User: The target is the immunity protein Imm1 from Rothia, possibly a single domain of it: MKATIDQWQGTRRQEETFDIKSQEELTEKLRRLDSKVHTELILHGKIDDDYLTISGGRGAYLVFGQEAHSEGQLRGFNLLCPEGEEVNSIDAENMKAGGQYGPYEVKYVIPEYLAFSCVREYFRLGRIPCDDKSFSWEVYETY
The starting design is an 80-residue minibinder: MLSEAEARELRNRVYRLLNFYYLMNPSEEMKREILEAARALADPAVVERVGEALRRGGPGSVREIFELVKEAAERVKRAR

Folding the sequences together gives this model.
């Protein structure tokens, strides 16, 4: 599965694209997210319009993606934090995601165990696990 | 000259940046990144419209930017 990770040097952004061939490699790349130098990992789906993005690091993450549907429509997905599992507000305020500091809305800030579980499932299935009861999604049209 | 694949990548970059915009009020840095991607993808007139929509903000403006960059990417596809 093709993936892209960012790398920040001050305000300058660079990208590296690579193939992830195993769950072990995926975990290794996920651990690189540090909310500072590496703030975003994009998993590219089988078609160009499909992707899942995990952003942040150090215990606080955003997870969101896109899937193509019939008629050329694009559907967006934001992973929702379960009630009572909110990440500490200080961690959320210090979070850098896709090169952008917060604050982010608490309902979109995902604890590590759930964010990594979701990304691993995406890697296994090759699609957003929108039917899995372990994950709650906000779904919207991206057009 | 952009390829179809390059145009899709730029459109998807704008979409990812706009997802953050929807989740929070964007910083000036995020607005600059959206404009930089739009400049690489589209004509100056379209980029100006993107800039106006970013200044307005709100869900209607986010939707307008999605439509503008989608059309710009489709224009690259049609030109081939």
Where does it sit?

Advisor: Its helix 1 lies across the target's strands, meeting target I42, Y51, L62, F64 and L74. At one end, binder R8 and R11 form salt bridges with target D48 and D49. At the other, binder F20 rests against target A97 and G98. Helix 2 reaches target Q100, and helix 4 meets the target's tail at T142 and Y143. All structures and binding effects here are model predictions, so experiments might show something different.

User: With the starting design as the template, what does R13->K + R16->Y + N19->D + Y22->L do?

Advisor: This mutant scores far below the template, which stays. It has no reliable placement, so only the old contacts offer clues. Binder R16 lies on target I42, Y51 and F64, and binder N19 hydrogen-bonds to target N78. Disturbing these may be costly, but the mutations cannot be judged separately.

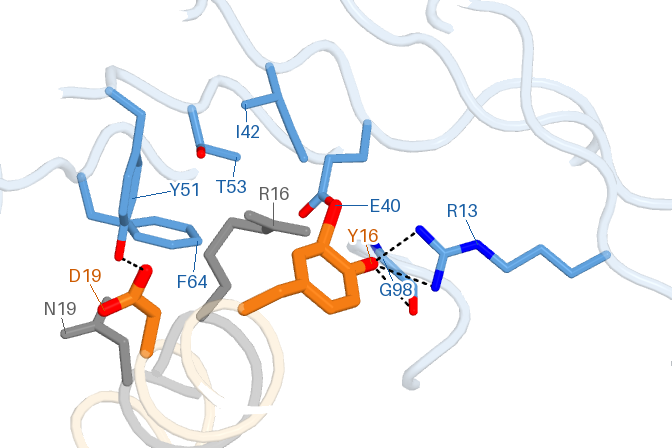
R16->Y and N19->D near target I42, Y51 and F64, with old side chains gray, new ones orange and target residues blue. Throughout, dashed lines are the polar contacts of just the one model drawn; the text counts only contacts that most of the models share.

User: What about Y15->N + L23->E + S27->T + M30->L?

Advisor: The predicted effect is neutral, and the template is unchanged. Binder position 15 trades contact with target L74 for a hydrogen bond to the backbone of target Y143. Binder E23 loses leucine's contact with target Y108. At target Q100, binder T27 loses a hydrogen bond while L30 preserves the packing. Gains and losses may cancel.

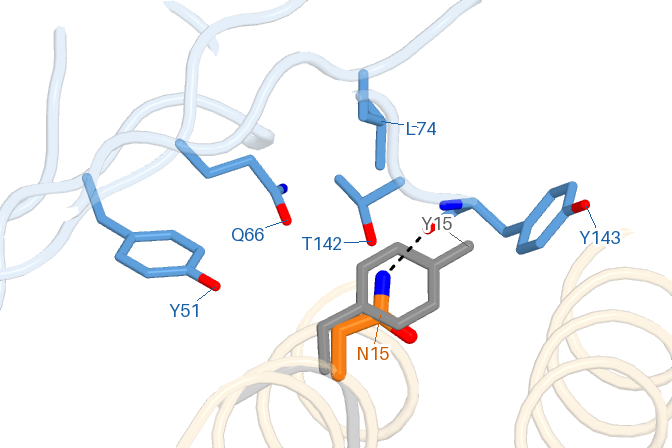
Y15->N beside target Q66, L74 and Y143.

User: How does Y15->E + F20->Q + Y22->K + F66->N fare?

Advisor: It is a far poorer predicted binder and is dropped. No dependable complex emerges. In the template, binder Y15 covers target L74, binder F20 sits among target L62, F64 and A97, and binder F66 meets target T142. Replacing these rings with polar groups probably removes too much nonpolar surface.

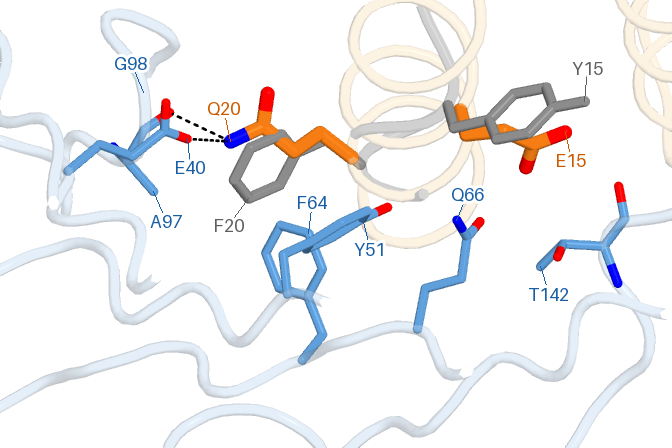
F20->Q and Y15->E with target Y51, F64, Q66 and A97.

User: And Y15->N + M30->L + E67->R + K70->Q?

Advisor: This scores above the template and replaces it. Binder N15 leaves target L74 to hydrogen-bond with target Q66, a natural pairing of amides, and binder L30 keeps the contact with target Q100. Binder positions 67 and 70 stop packing against target Y143, while binder R11 gains target L74. The mutations at 15 and 30 also occur in the neutral mutant, so their companions seem to matter.

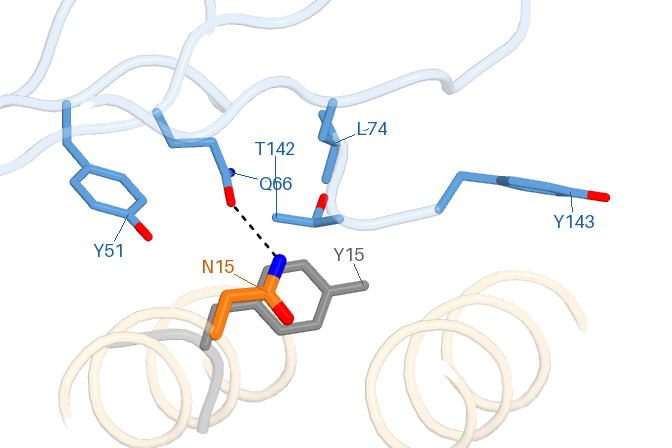
Y15->N among target Y51, Q66 and L74.

User: What happens with R11->V + R16->F + Y22->V?

Advisor: The predicted effect is strongly negative, so the template holds. The mutant cannot be positioned with confidence. Valine cannot reproduce binder R11's salt bridge to target D49, and binder R16's fit on the strands and Y22's contact with target Y140 are also at risk. Any of these could contribute.

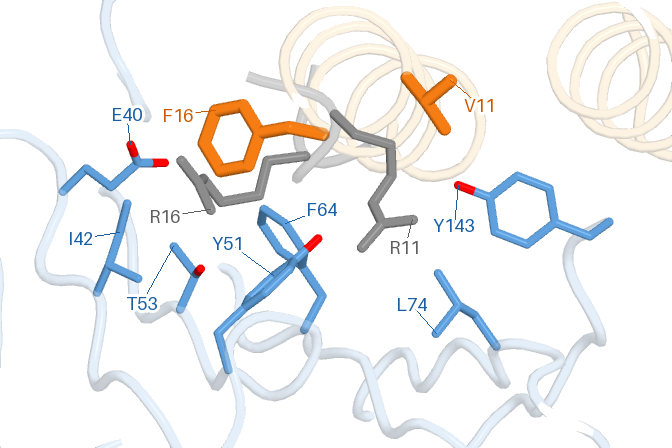
R16->F and R11->V near target I42, Y51, F64 and L74.

User: What does N12->S do alone?

Advisor: It scores far below the template and is not kept. Binder N12 rests on target Y51 and hydrogen-bonds to target Q66 and the backbone of target D48. The mutant's placement is too uncertain to read, but serine is probably too short to bridge those partners as an amide can.

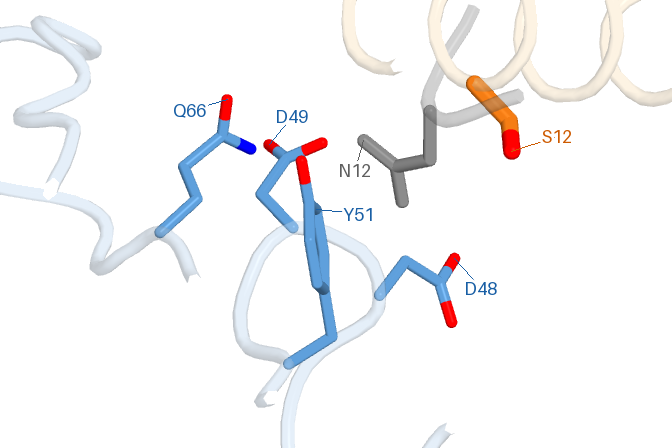
N12->S with target D48, D49, Y51 and Q66.

User: How about N15->Y + F20->Y + L30->M + R67->E?

Advisor: That is a poorer predicted binder, leaving the template in place. Binder Y15 gives up the hydrogen bond to target Q66 and leans on target L74 and T142. Binder E67 has no lasting contact, and M30 still meets target Q100. Binder Y20 gains hydrogen bonds to target E40 and S55, but packing on target Y140 and F64 by binder Y22 and L23, respectively, disappears.

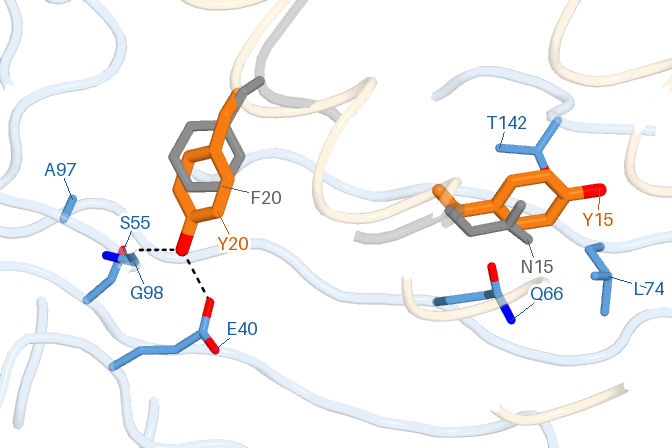
F20->Y and N15->Y near target E40, S55, Q66 and L74.

User: And F20->Y by itself?

Advisor: The predicted effect is positive, and Y20 enters the template. The ring still lies against target F64, A97 and Y104, now also reaches target L62 and G98, and adds hydrogen bonds to target E40 and S55. Tyrosine appears to suit a nonpolar pocket with polar partners for its hydroxyl. The previous mutant's decline therefore probably comes from its other mutations.

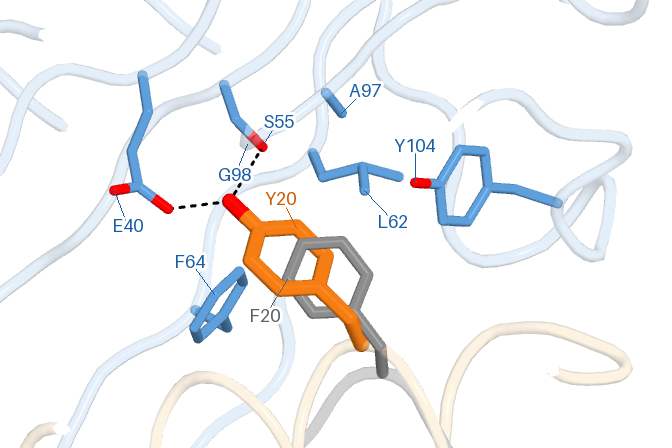
F20->Y among target E40, S55, L62, F64 and Y104.

User: What comes of R11->L + R16->Q + L23->F?

Advisor: It scores far below the template and is set aside, with no trustworthy bound arrangement. Leucine removes the charge that binder R11 offers target D49, and glutamine shortens binder position 16. A rigid ring may also fit badly where binder L23 meets target F64, N78 and Y108, though nothing isolates that effect.

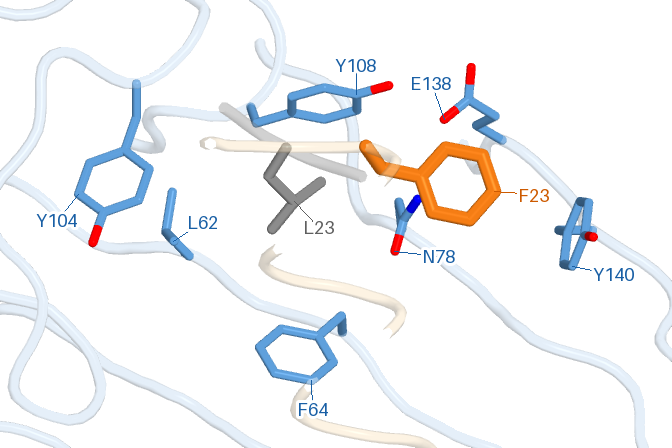
L23->F beside target F64, N78, Y104 and Y108.

User: What about L23->M + P59->K + F66->M?

Advisor: This is a better predicted binder and becomes the template. Binder M23 keeps leucine's contacts and adds target L62 and Y104, plausibly because its flexible chain reaches farther. Binder K59 forms a salt bridge with target E105, where proline has no stable partner. Binder M66 lies on target Y140 and T142, as phenylalanine does. The credit belongs to the combination.

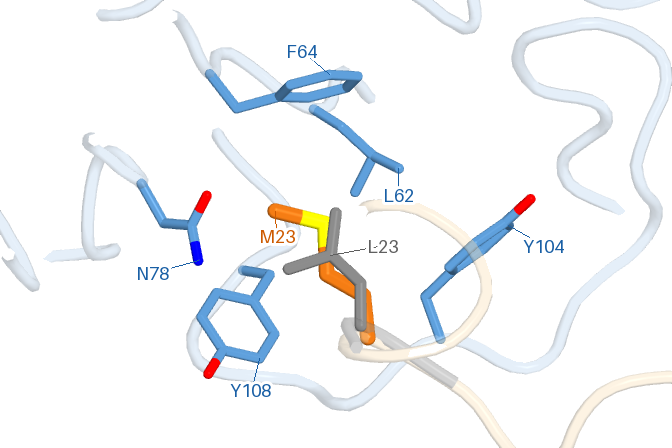
L23->M with target L62, F64, N78, Y104 and Y108.

User: How does N12->V + Y20->F + K59->A + R63->M compare?

Advisor: Its predicted effect is strongly negative, and the template stands. Each mutation removes polar bonding: binder 12 with target Q66, binder 20 with target E40 and S55, binder 59 with target E105, and binder 63 with the backbone of target E141. Binder V12, F20 and M63 all touch the target, which suggests that packing alone cannot compensate.

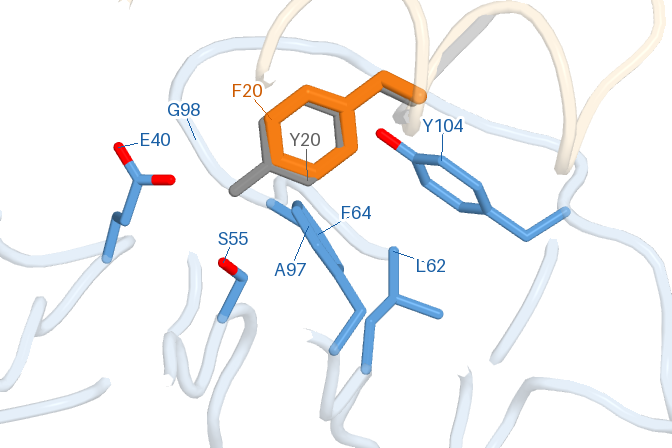
Y20->F near target E40, S55, L62 and F64.

User: And R11->K + Y20->T + R63->K?

Advisor: The mutant scores below the template and is not adopted. Binder K11 preserves the salt bridge to target D49, while binder K63 loses the hydrogen bond to target E141. Binder T20 reaches only target Q100 and Y104. Vacating the tyrosine's pocket is a likely cost, although it is not tested alone.

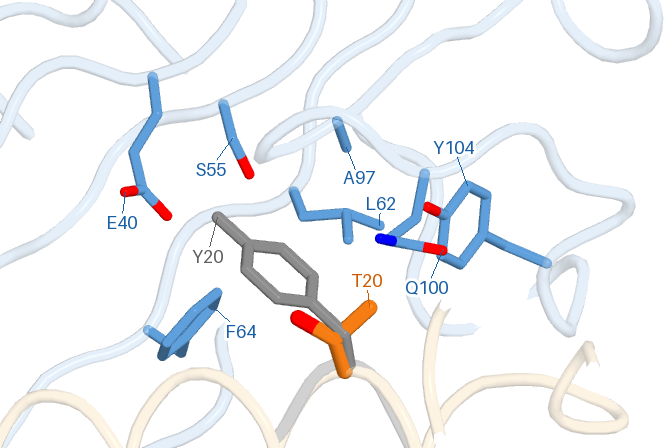
Y20->T with target E40, S55, Q100 and Y104.

User: What does N12->F + R16->V + M23->W give?

Advisor: A much poorer predicted binder, so the template remains. The binder shifts on the target. Its W23 holds none of methionine's contacts, its F12 lacks the hydrogen bond to target Q66, and its V16 no longer reaches target I42. The larger rings may not fit the original arrangement, and new polar contacts elsewhere do not rescue it.

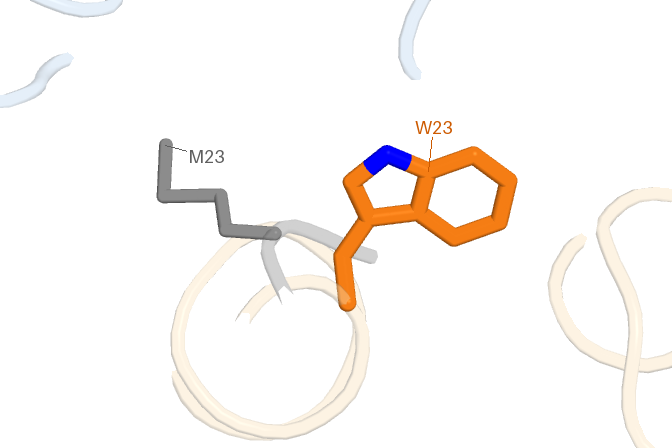
M23->W with the old binder overlaid on the new pose, and no target residue near enough to draw.

User: What is the effect of N19->T + V62->A + R63->L?

Advisor: It scores above the template, and all three mutations carry forward. Binder T19 stays on target F64 but loses hydrogen bonds to target N78 and Y140. Binder L63 swaps a hydrogen bond to target E141 for packing on target Y140, and binder 62 has no persistent contact either way. Binder N12 regains a bond to the backbone of target D48. Leucine against an aromatic ring may help, but these contacts do not clearly explain the gain.

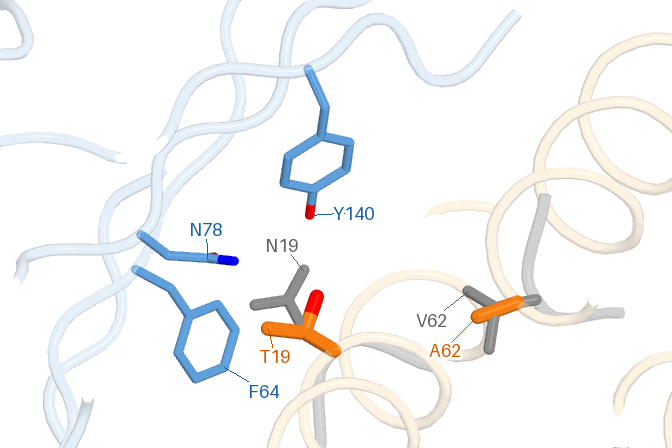
N19->T and V62->A with target F64, N78 and Y140.

User: How about N15->F + T19->F + R67->W + Q70->Y?

Advisor: The predicted effect is large and negative, and nothing is kept. The rings all find contacts, but hydrogen bonds vanish between binder 15 and target Q66, binder 67 and the target's tail, and binder 70 and the backbone of target G72. Binder R16 and M23 also lose some packing, perhaps because the added bulk displaces them.

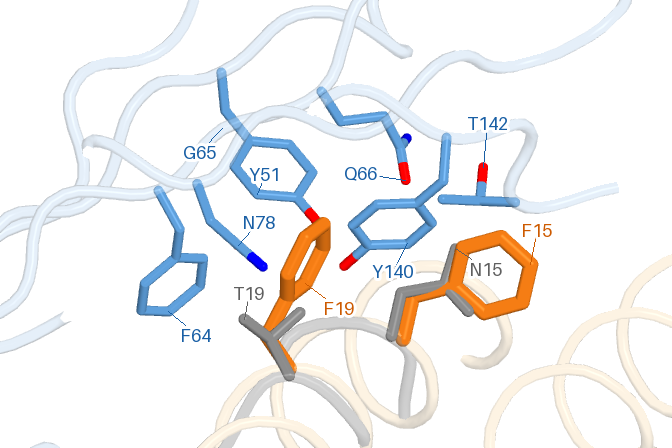
T19->F and N15->F near target F64, Q66, Y140 and T142.

User: And S27->T + E33->N + A40->E?

Advisor: It scores about level with the template, which is retained. Binder N33 only grazes target Q100, to which binder E33 hydrogen-bonds. Binder positions 27 and 40 have little or no target contact before or after. This edge of the interface appears tolerant.

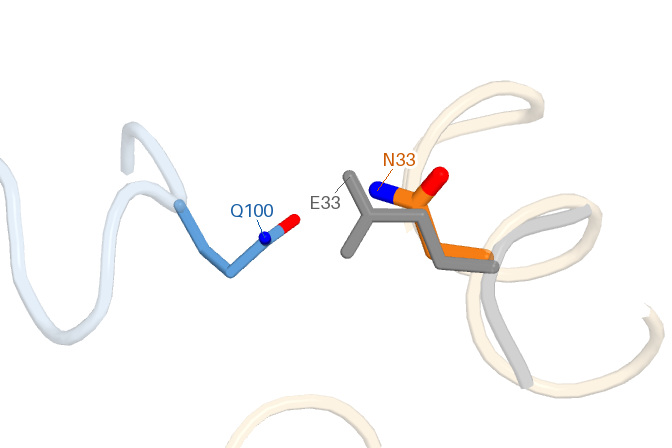
E33->N beside target Q100.

User: What does T19->L do?

Advisor: It makes a far poorer predicted binder, so T19 stays. Leucine keeps the contact with target F64 and adds target Y140, so the contacts do not account for the drop. This spot may prefer a compact, neutral polar side chain, since threonine and asparagine are accommodated while the leucine, phenylalanine and aspartate mutants all fare badly.

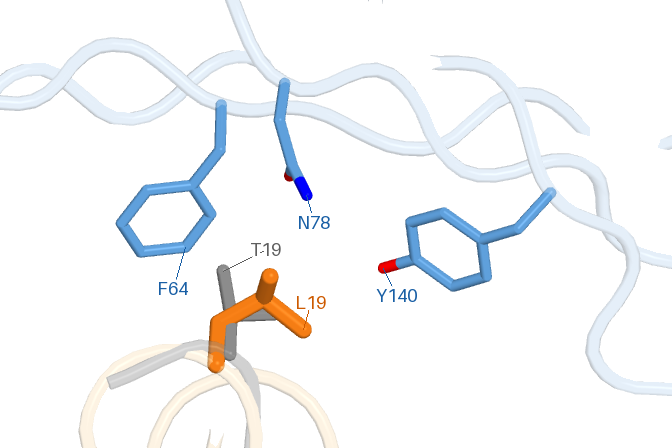
T19->L among target F64, N78 and Y140.

User: Which design comes out best overall?

Advisor: The current template, which scores far above the start: MLSEAEARELRNRVNRLLTYYYMMNPSEELKREILEAARALADPAVVERVGEALRRGGKGSALEIMRLVQEAAERVKRAR
It carries Y15->N + N19->T + F20->Y + L23->M + M30->L + P59->K + V62->A + R63->L + F66->M + E67->R + K70->Q, and its interface is predicted with confidence.

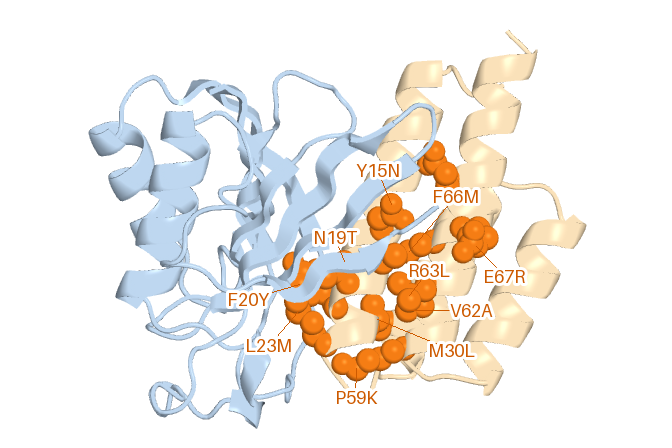
The whole final complex, with the target pale blue, the binder pale orange and side chains that differ from the start as orange spheres.

User: What does this target want from a binder?

Advisor: The predictions favor a helix 1 that combines close packing with well-placed hydrogen bonds. Single mutations give the clearest evidence. Binder position 20 favors tyrosine, with its ring against target L62, F64 and A97 and its hydroxyl at target E40 and S55. Binder 12 favors asparagine, bridging target D48 and Q66. Binder 19 favors threonine over leucine beside target F64.

Other preferences rest on combined mutations and are less certain. These are binder N15 facing target Q66, a flexible M23 reaching target L62 and Y104, and positive charges at binder 11 and 59 for target D49 and E105. Binder R16 spans target I42, Y51 and F64, and every mutant replacing it scores far lower. Binder R8 pairs with target D48 but is never varied. On helix 4, nonpolar L63 and M66 cover target Y140, while binder R67 and Q70 hydrogen-bond to the target backbone.

The predictions disfavor shrinking binder position 20, putting bulky rings at binder 12, 19 or 23, and exchanging several polar contacts at once for hydrophobic ones.